# Shaping a minibinder against a Rhodobacterales Tat pathway signal sequence domain protein

Target sequence: MRLVGKGACALCVWMAGIASAQEEDLEGRIAVELNAVQTVEQACTLTFLITNGLGAAIDKAVYETVLFDTTGQVNRLTLFDFGTLPPARPRVRQFAVPDMACDRLGRILFNGAQTCDGSDLAEGVCGTALVPSSRTEIEVIG

Starting binder sequence: NKAEELAEIFKEAYKELEKVEGLSKRERMMEAFDIAFAAAMPFVESLPEELQREFIFKAGKILNKIQENPDGFEEIADSIKKLVEEFEKKR

Predicted structure:
């Protein structure tokens, strides 16, 4: 039943996405993982798990993202607002990409933090500490 | 029983968040949901991987319901309970 069982092969999807998927061990990092995608009525619904490993609360994290289609062309630029991220607690955030089926979305680039609010945060830390990953066929970089 | 526990965590968190000034009803509902979701993660991690992804996807849909209608406190609590019950039966 464990996700890390290589002998069970189907359970290693966890590990196939990124070597640093152990968020508790990501001291000083913000882990954002594209956990699931589903096309609903011609919109690609993206479900992210995000964990703030900074040791300080983030009062608002908003990222500029670039969505590429499967041919490598930019489809659109958009903002993903992850809101408040207290230390060490994973949070789910779900976004819909209208007028795009998930099988047409090839890559998501986290291009930088538009907003990174918090009283104890180093300047620019939401961007510099971000570690993107994906459990899906859609690549997530940043 | 896990379903009741997590729905109660949501309700109790919302009750405490009503005491916090400067938050909209939507913000209070979202934070209460996030607290319940974080509390649910040990249960979710006990599920087979395909069920984990399905759970997380459906949890995201509950979050979207909050964003669309922040006045639906009881409906959200019921949705959390039903979600957890569904996956208790599936595991």
């Amino acid at each position: 039943m464990r996700l890390v069982g290589k002998g069970a092969c189907a359970l290693c999807v966890w590990m196939a996405g990124i070597a640093s998927a152990q968020e508790e061990d990501l001291e000083g990092r913000i882990a954002v993982e594209l956990n699931a995608v589903q096309t609903v009525e011609q919109a690609c619904t993206l479900t992210f798990l995000i964990t703030n490993g900074l040791g300080a609360a983030i009062d608002k994290a908003v990222y500029e993202t670039v969505l590429f289609d499967t041919t490598g062309q930019v489809n659109r630029l958009t903002l993903f607002d992850f809101g408040t991220l207290p230390p060490a607690r994973p949070r789910v955030r779900q976004f819909a990409v209208p007028d795009m089926a998930c099988d047409r979305l090839g890559r998501i680039l986290f291009n930088g933090a538009q907003t990174c609010d918090g009283s104890d945060l180093a300047e620019g830390v939401c961007g510099t500490a971000l570690v993107p990953s994906s459990r899906t066929e859609i690549e997530v970089i940043g | 029983n896990k379903a009741e526990e997590l729905a109660e965590i949501f309700k109790e968190a919302y009750k405490e968040l009503e005491k916090v000034e400067g938050l909209s009803k939507r913000e209070r509902m979202m934070e209460a949901f996030d607290i319940a979701f974080a509390a649910a993660m040990p249960f979710v991690e006990s599920l087979p991987e395909e069920l984990q992804r399905e759970f997380i996807f459906k949890a995201g849909k509950i979050l979207n319901k909050i964003q669309e209608n922040p006045d639906g406190f009881e409906e959200i609590a019921d949705s959390i309970k039903k979600l957890v019950e569904e996956f208790e039966k599936k595991r």

The target is a Tat pathway signal sequence domain protein from Rhodobacterales, possibly one domain of it. The site comprises strand residues Asn35, Ala36, Gln38, Thr47, Leu49 and Arg91 through Gln94, with Thr84, Arg89, Pro90 and Arg135 in loops. The binder is a helical protein of 91 residues that initially has no reliable placement on the target.

All structures and effects on binding here are computed, and none has been measured. Each variant is built from the best design so far, the incumbent, and compared with it.

## The binder's helices 2 and 3

Variant 1 changes phenylalanine 37 to histidine and alanine 38 to serine in helix 2, and leucine 63 to phenylalanine in helix 3. None has an assignable target contact yet. The prediction flags a possible affinity loss, and the starting design stays. The variant also lacks a dependable pose, so contacts cannot explain the difference.

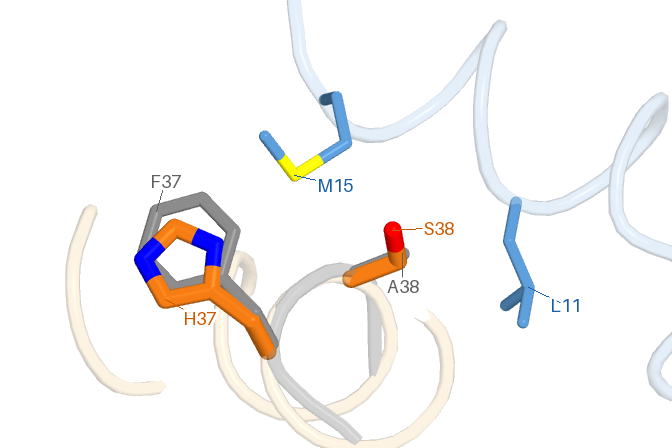
Alanine 38 to serine and phenylalanine 37 to histidine are overlaid near target Leu11 and Met15, with old side chains gray, new ones orange and target residues blue. In every panel, a dashed line is a polar contact in that particular model; the discussion ignores those that don't recur across predictions.

Variant 2 changes phenylalanine 37 to leucine and, in helix 3, arginine 53 to tyrosine, again without known partners. With these mutations, the modeled binder may well bind less avidly, and both are dropped. Its placement remains uncertain, leaving the cause open.

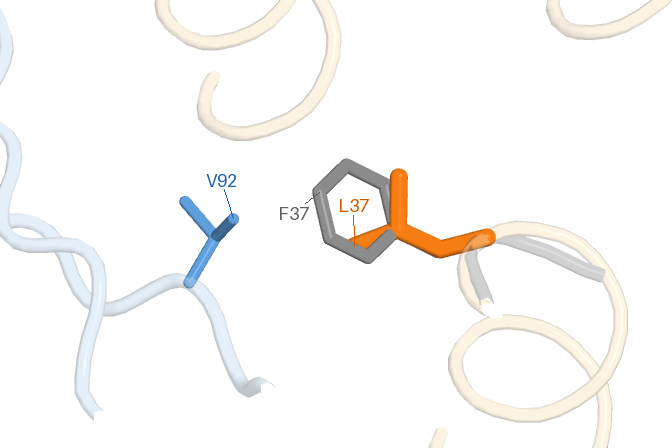
Phenylalanine 37 to leucine is overlaid beside target Val92.

Variant 3 changes methionine 41 to phenylalanine, at a helix 2 position with no established contact. This variant is predicted to gain affinity and becomes the incumbent. The binder now has a defined pose, with Phe41 against target Leu49 and Pro90. A rigid aromatic ring probably covers this nonpolar patch better than flexible methionine does.

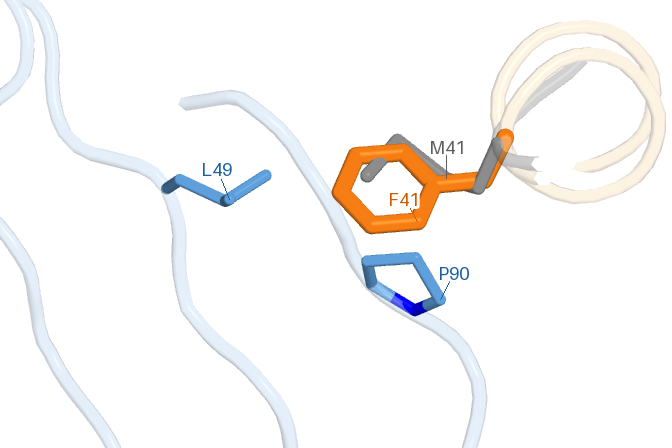
Methionine 41 to phenylalanine is overlaid beside target Leu49 and Pro90.

Variant 4 changes glutamate 31 to isoleucine, phenylalanine 33 to methionine and phenylalanine 37 to asparagine, all in helix 2. Glu31 forms a salt bridge with target Arg91, Phe33 rests on target Val92, and Phe37 covers target Leu49, Pro90, Arg91 and Val92. The expected effect on affinity is strongly detrimental, so the incumbent stands. No trustworthy pose remains. Small, polar asparagine seems poorly suited to the surface Phe37 covers, though any of the three mutations could contribute.

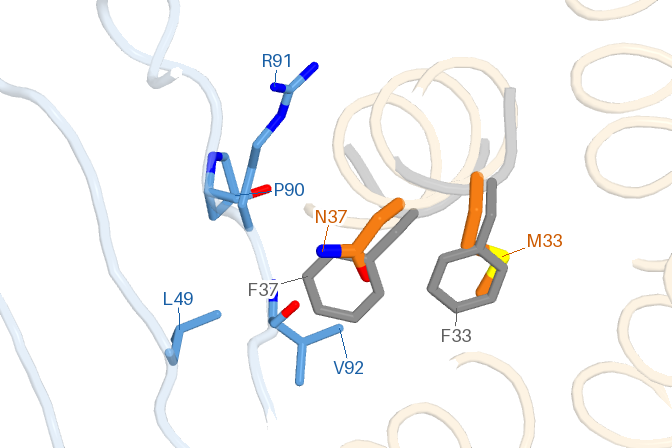
Phenylalanine 37 to asparagine and phenylalanine 33 to methionine are superimposed on the earlier pose, by target Leu49, Pro90, Arg91 and Val92.

## The target's arginines and their polar neighbors

Variant 5 changes glutamate 31 to aspartate and, in helix 3, asparagine 64 to threonine. Glu31 pairs with target Arg91, and Asn64 hydrogen-bonds to target Gln94. The flag on this pair is a possible loss of predicted affinity, and neither is kept. The pose becomes uncertain. Both replacements hold their polar groups closer to the backbone and may fall short of their partners.

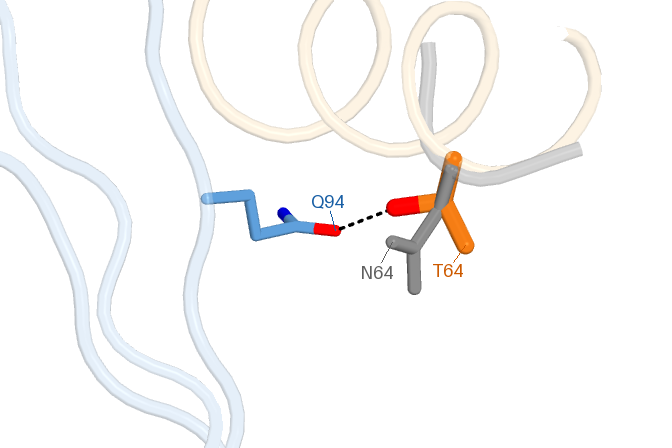
Asparagine 64 to threonine is shown with target Gln94.

Variant 6 changes isoleucine 35 to glutamate in helix 2, along with arginine 53 to methionine and leucine 63 to histidine. Ile35 grazes target Arg89, and Leu63 lies against target Arg93. Arg53 contacts target Arg135 and makes a backbone hydrogen bond to target Asn35. With these mutations, the modeled binder may well bind more avidly, and all three carry forward.

In a shifted pose, Glu35 forms salt bridges with target Arg89 and Arg91 and touches target Trp14. Met53 stays against target Arg135, and His63 adds a hydrogen bond to its packing on target Arg93. Binder Asp34 and Asn64 gain hydrogen bonds involving backbone, with target Arg91 and Gln94 respectively, while Phe33 loses its packing on target Val92. Adding an acid and removing a positive charge plausibly suits this arginine-rich site, but no mutation is isolated.

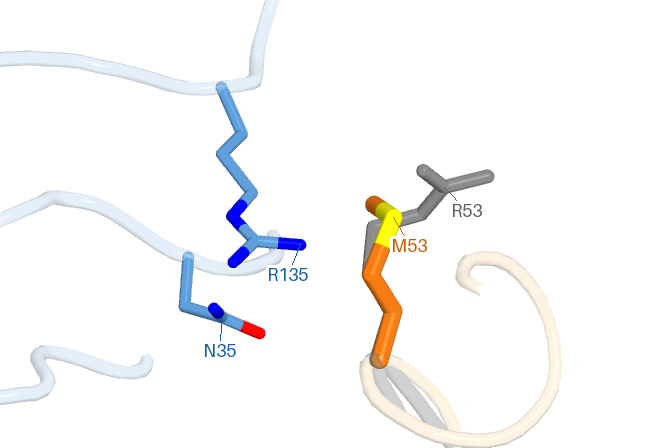
Arginine 53 to methionine is overlaid beside target Asn35 and Arg135.

Variant 7 changes phenylalanine 37 to histidine, glutamate 49 to alanine and methionine 53 to isoleucine. Phe37 occupies the patch around target Leu49, while in helix 3, Glu49 pairs with target Arg135 and Met53 leans on it. This variant is predicted to lose substantial affinity and is set aside. It cannot be placed reliably, perhaps because it weakens nonpolar packing and removes a salt bridge at once.

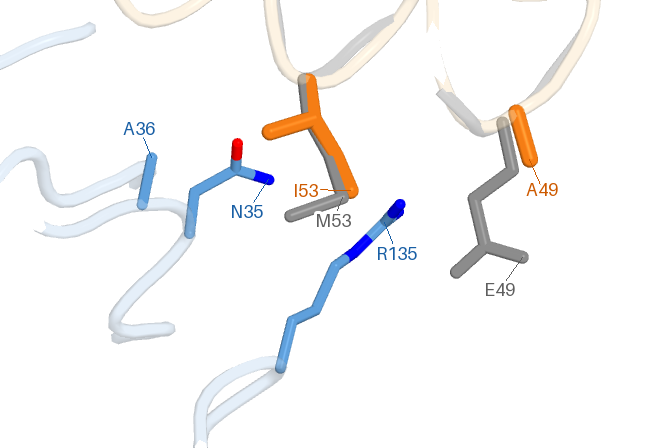
Methionine 53 to isoleucine and glutamate 49 to alanine are superimposed on the earlier pose, by target Asn35, Ala36 and Arg135.

Variant 8 changes aspartate 34 to leucine in helix 2 and phenylalanine 57 to glutamate in helix 3. Asp34 forms salt bridges with target Arg91 and Arg93, besides its packing and backbone hydrogen bond with Arg91. Phe57 rests on target Gln38 and makes a backbone hydrogen bond to target Gln94. The computed effect on affinity is severely detrimental, and the incumbent stays. The pose is no longer well defined. Leucine's inability to pair with arginines is a likely cause, although Glu57 may share the blame.

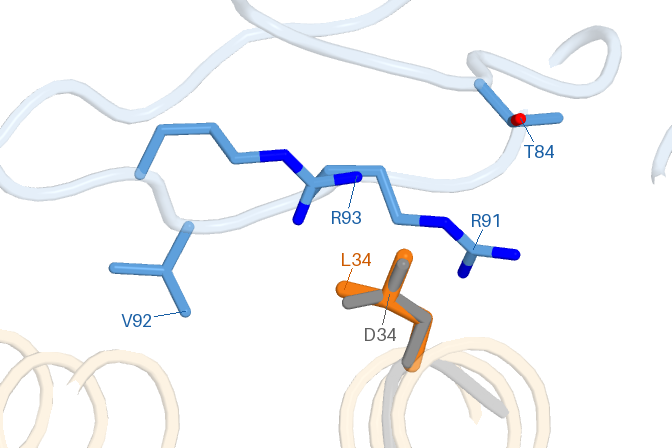
Aspartate 34 to leucine is superimposed on the earlier pose, by target Thr84, Arg91, Val92 and Arg93.

## Helix 3 and the periphery

Variant 9 changes lysine 61 to glutamine in helix 3 and phenylalanine 87 to glycine in helix 4. Lys61 only brushes target Gln94, and Phe87 has no consistent target contact. The prediction flags a possible affinity gain, making this the incumbent. The pose shifts, yet Gln61 is just as marginal and Gly87 finds no partner, so their contacts do not explain the gain.

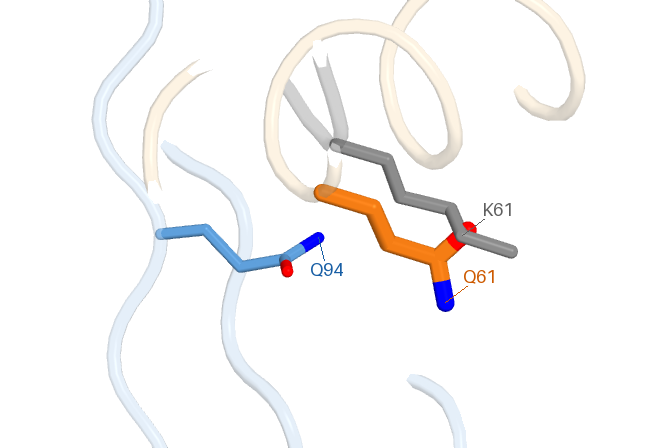
Lysine 61 to glutamine is shown with target Gln94.

Variant 10 changes methionine 53 to glutamine. In the current pose, Met53 only skims target Asn35 and Ala36. With glutamine, the modeled binder may well hold the target more tightly, and the mutation is kept. Gln53 hydrogen-bonds to the backbone of target Asn35. Its amide probably helps by giving that backbone a polar partner at about methionine's reach.

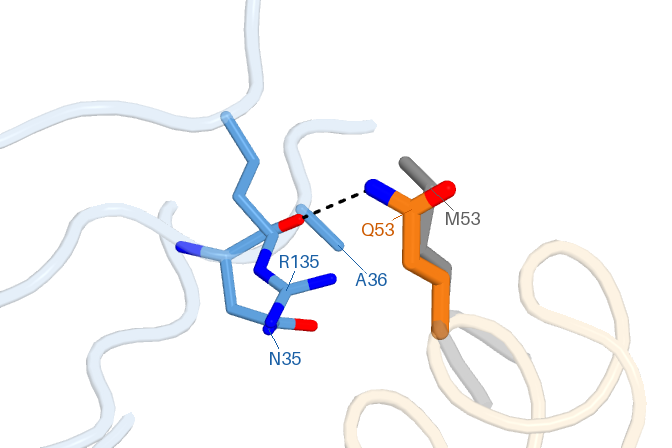
Methionine 53 to glutamine is shown with target Asn35, Ala36 and Arg135.

Variant 11 changes lysine 15 to glutamate in helix 1 and glutamine 67 to lysine in helix 3. Neither original residue steadily touches the target. This variant is expected to gain affinity and takes over as incumbent. The new residues make no lasting contact either, so the interface offers no direct explanation.

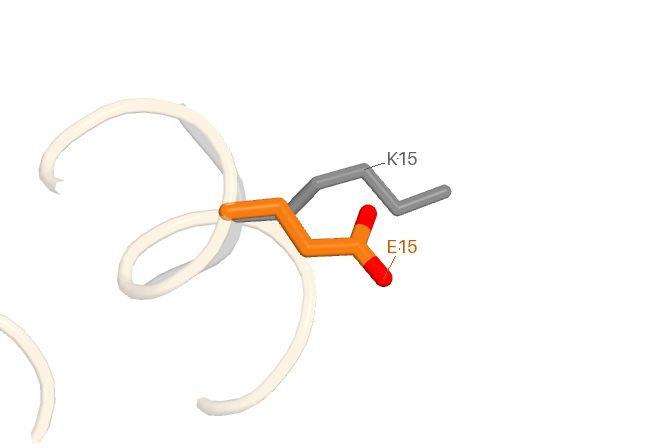
Lysine 15 to glutamate is shown, with no target residue near enough to draw.

## Along the target from Arg89 to Gln94

Variant 12 changes alanine 7 to valine in helix 1, alanine 38 to glutamate, and glycine 72 to alanine in a loop. Only Ala38 has a steady contact, against target Arg89. The predicted effect on affinity is strongly detrimental, and all three are discarded.

Glu38 forms salt bridges with target Arg89 and Arg91, and Glu31 gains one with Arg91. However, Glu35 loses its bridge to that same arginine, Phe37 leaves target Pro90, and Phe41 leaves target Leu49. The larger acid may compete with Glu35 and displace the rings, a reminder that new salt bridges need not repay lost packing.

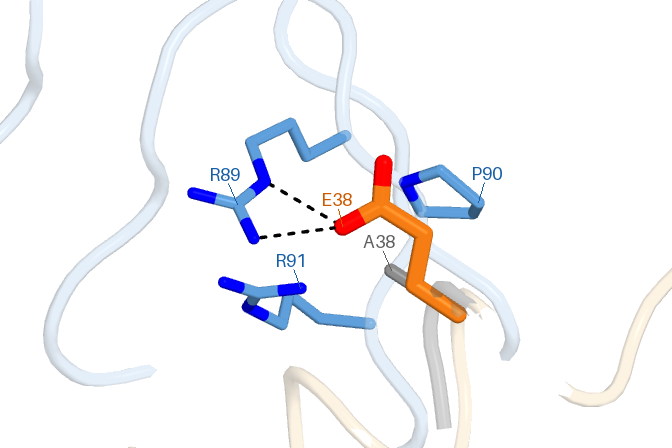
Alanine 38 to glutamate is shown with target Arg89, Pro90 and Arg91.

Variant 13 changes leucine 6 to alanine, phenylalanine 41 to tyrosine, phenylalanine 57 to threonine and glutamine 61 to glutamate. Leu6, in helix 1, has no regular target partner. Phe41 sits on target Leu49 and Pro90, and Phe57 on target Gln38 and Thr45. Phe57 and Gln61 both make backbone hydrogen bonds to target Gln94. The flag here is a possible gain in predicted affinity, and all four carry forward.

Tyr41 preserves the ring's packing, Thr57 keeps only the backbone bond, and Glu61 lightly touches target Gln38 and Gln94. Glu49 loses its salt bridge to target Arg135. These contacts do not account for the gain, but they suggest that position 57 can do without a ring.

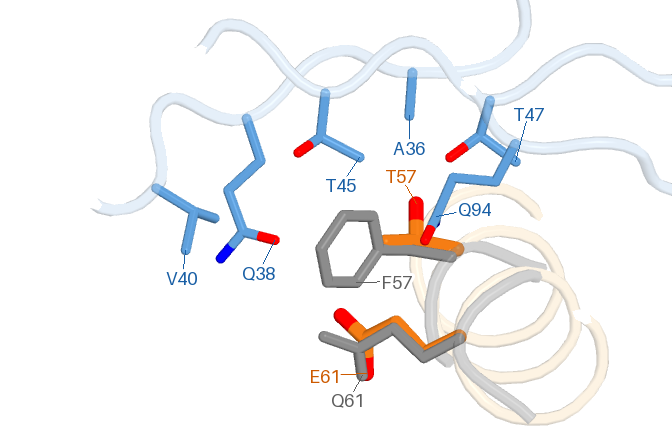
Phenylalanine 57 to threonine and glutamine 61 to glutamate are shown with target residues including Gln38, Thr45 and Gln94.

Variant 14 changes asparagine 64 to glutamine. Asn64 lies against target Gln94 and hydrogen-bonds to its backbone and side chain. With this mutation, the modeled binder may well bind about as before, so the incumbent remains. Gln64 keeps the packing without the hydrogen bonds, while Thr57 gains a hydrogen bond to target Asn35 that may compensate.

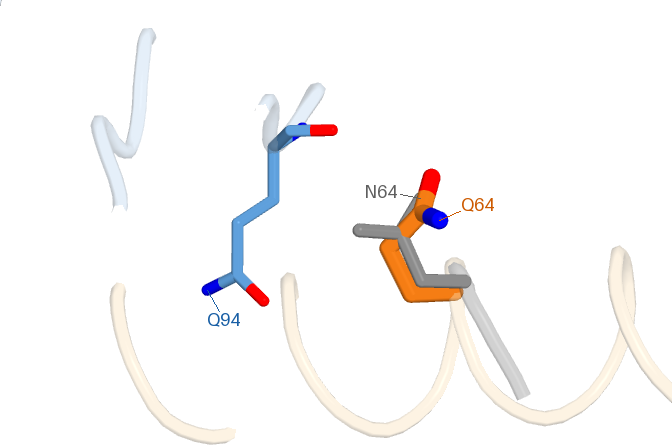
Asparagine 64 to glutamine is shown with target Gln94.

Variant 15 changes alanine 36 to valine, alanine 38 to glutamate, tyrosine 41 to phenylalanine and serine 46 to threonine, all in helix 2. Ala38 meets target Arg89, Tyr41 covers target Leu49 and Pro90, and the others lack stable contacts. This variant is predicted to lose affinity and is not kept. The pose shifts, and Glu38 again bridges target Arg89 and Arg91. It also presses on target Pro90, while Phe41 retains only Leu49. As in variant 12, glutamate may be disturbing the aromatic packing, though it is never tested alone.

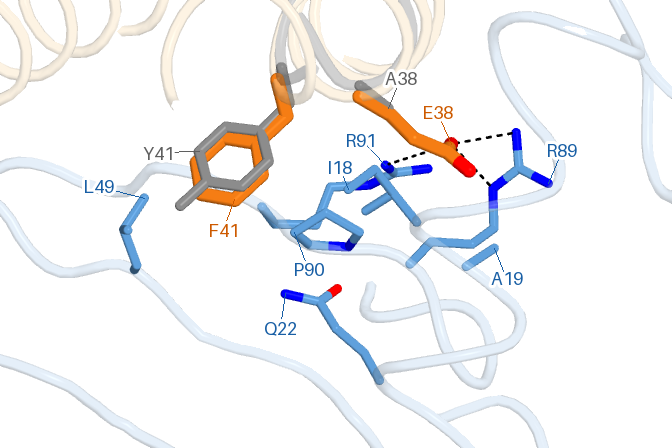
Alanine 38 to glutamate and tyrosine 41 to phenylalanine are overlaid near target residues including Leu49, Arg89, Pro90 and Arg91.

Variant 16 changes phenylalanine 33 to valine. Phe33 makes only glancing contact with target Val92. The expected effect on affinity is sharply detrimental, and the incumbent holds. Val33 has no steady target contact, and although Glu31 gains a salt bridge to target Arg91, Phe37 comes away from target Leu49, Pro90 and Arg91. Phe33 therefore probably supports Phe37, one helical turn away, in a way that smaller, beta-branched valine cannot.

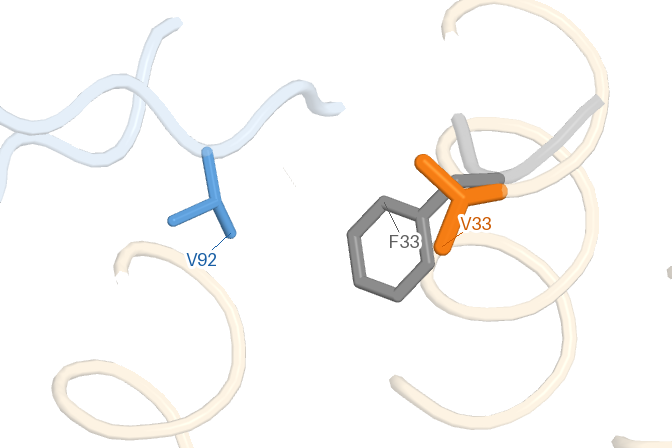
Phenylalanine 33 to valine is shown with target Val92.

## The interface as a whole

The best design overall is variant 13, which has a confidently modeled interface and is predicted to bind far better than the start.

Its sequence: NKAEEAAEIFKEAYEELEKVEGLSKRERMMEAFDEAFAAAYPFVESLPEELQQEFITKAGEIHNKIKENPDGFEEIADSIKKLVEEGEKKR

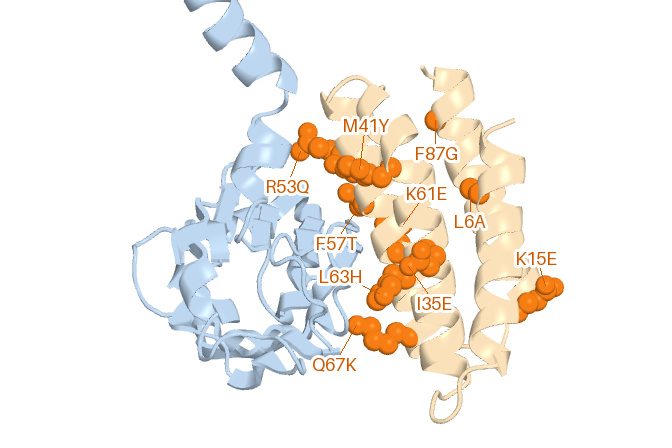
The final complex shows the target in pale blue and the binder in pale orange, with side chains that differ from the start as orange spheres.

On helix 2, the predictions favor aromatic rings beside acids. Phe37 covers target Leu49 and Pro90 through Val92, and tyrosine or phenylalanine at 41 joins it on Leu49 and Pro90. Asp34 pairs with target Arg91 and Arg93, Glu35 pairs with target Arg89 and Arg91, and small Ala38 fits against Arg89.

On helix 3, they favor mostly neutral hydrogen-bonding residues: Gln52 for target Arg135, Gln53 for the backbone of target Asn35, and His63 for target Arg93. Target Gln94 takes a backbone bond from Thr57 and an amide neighbor at 64, where asparagine and glutamine fare similarly. Ile56 adds nonpolar packing against target Asn35 and Val92.

The predictions argue against shrinking Phe33, even though it hardly meets the target. On the weaker evidence of combined mutations, they also discourage replacing Phe37, removing the charge at 34, or crowding position 38 with glutamate.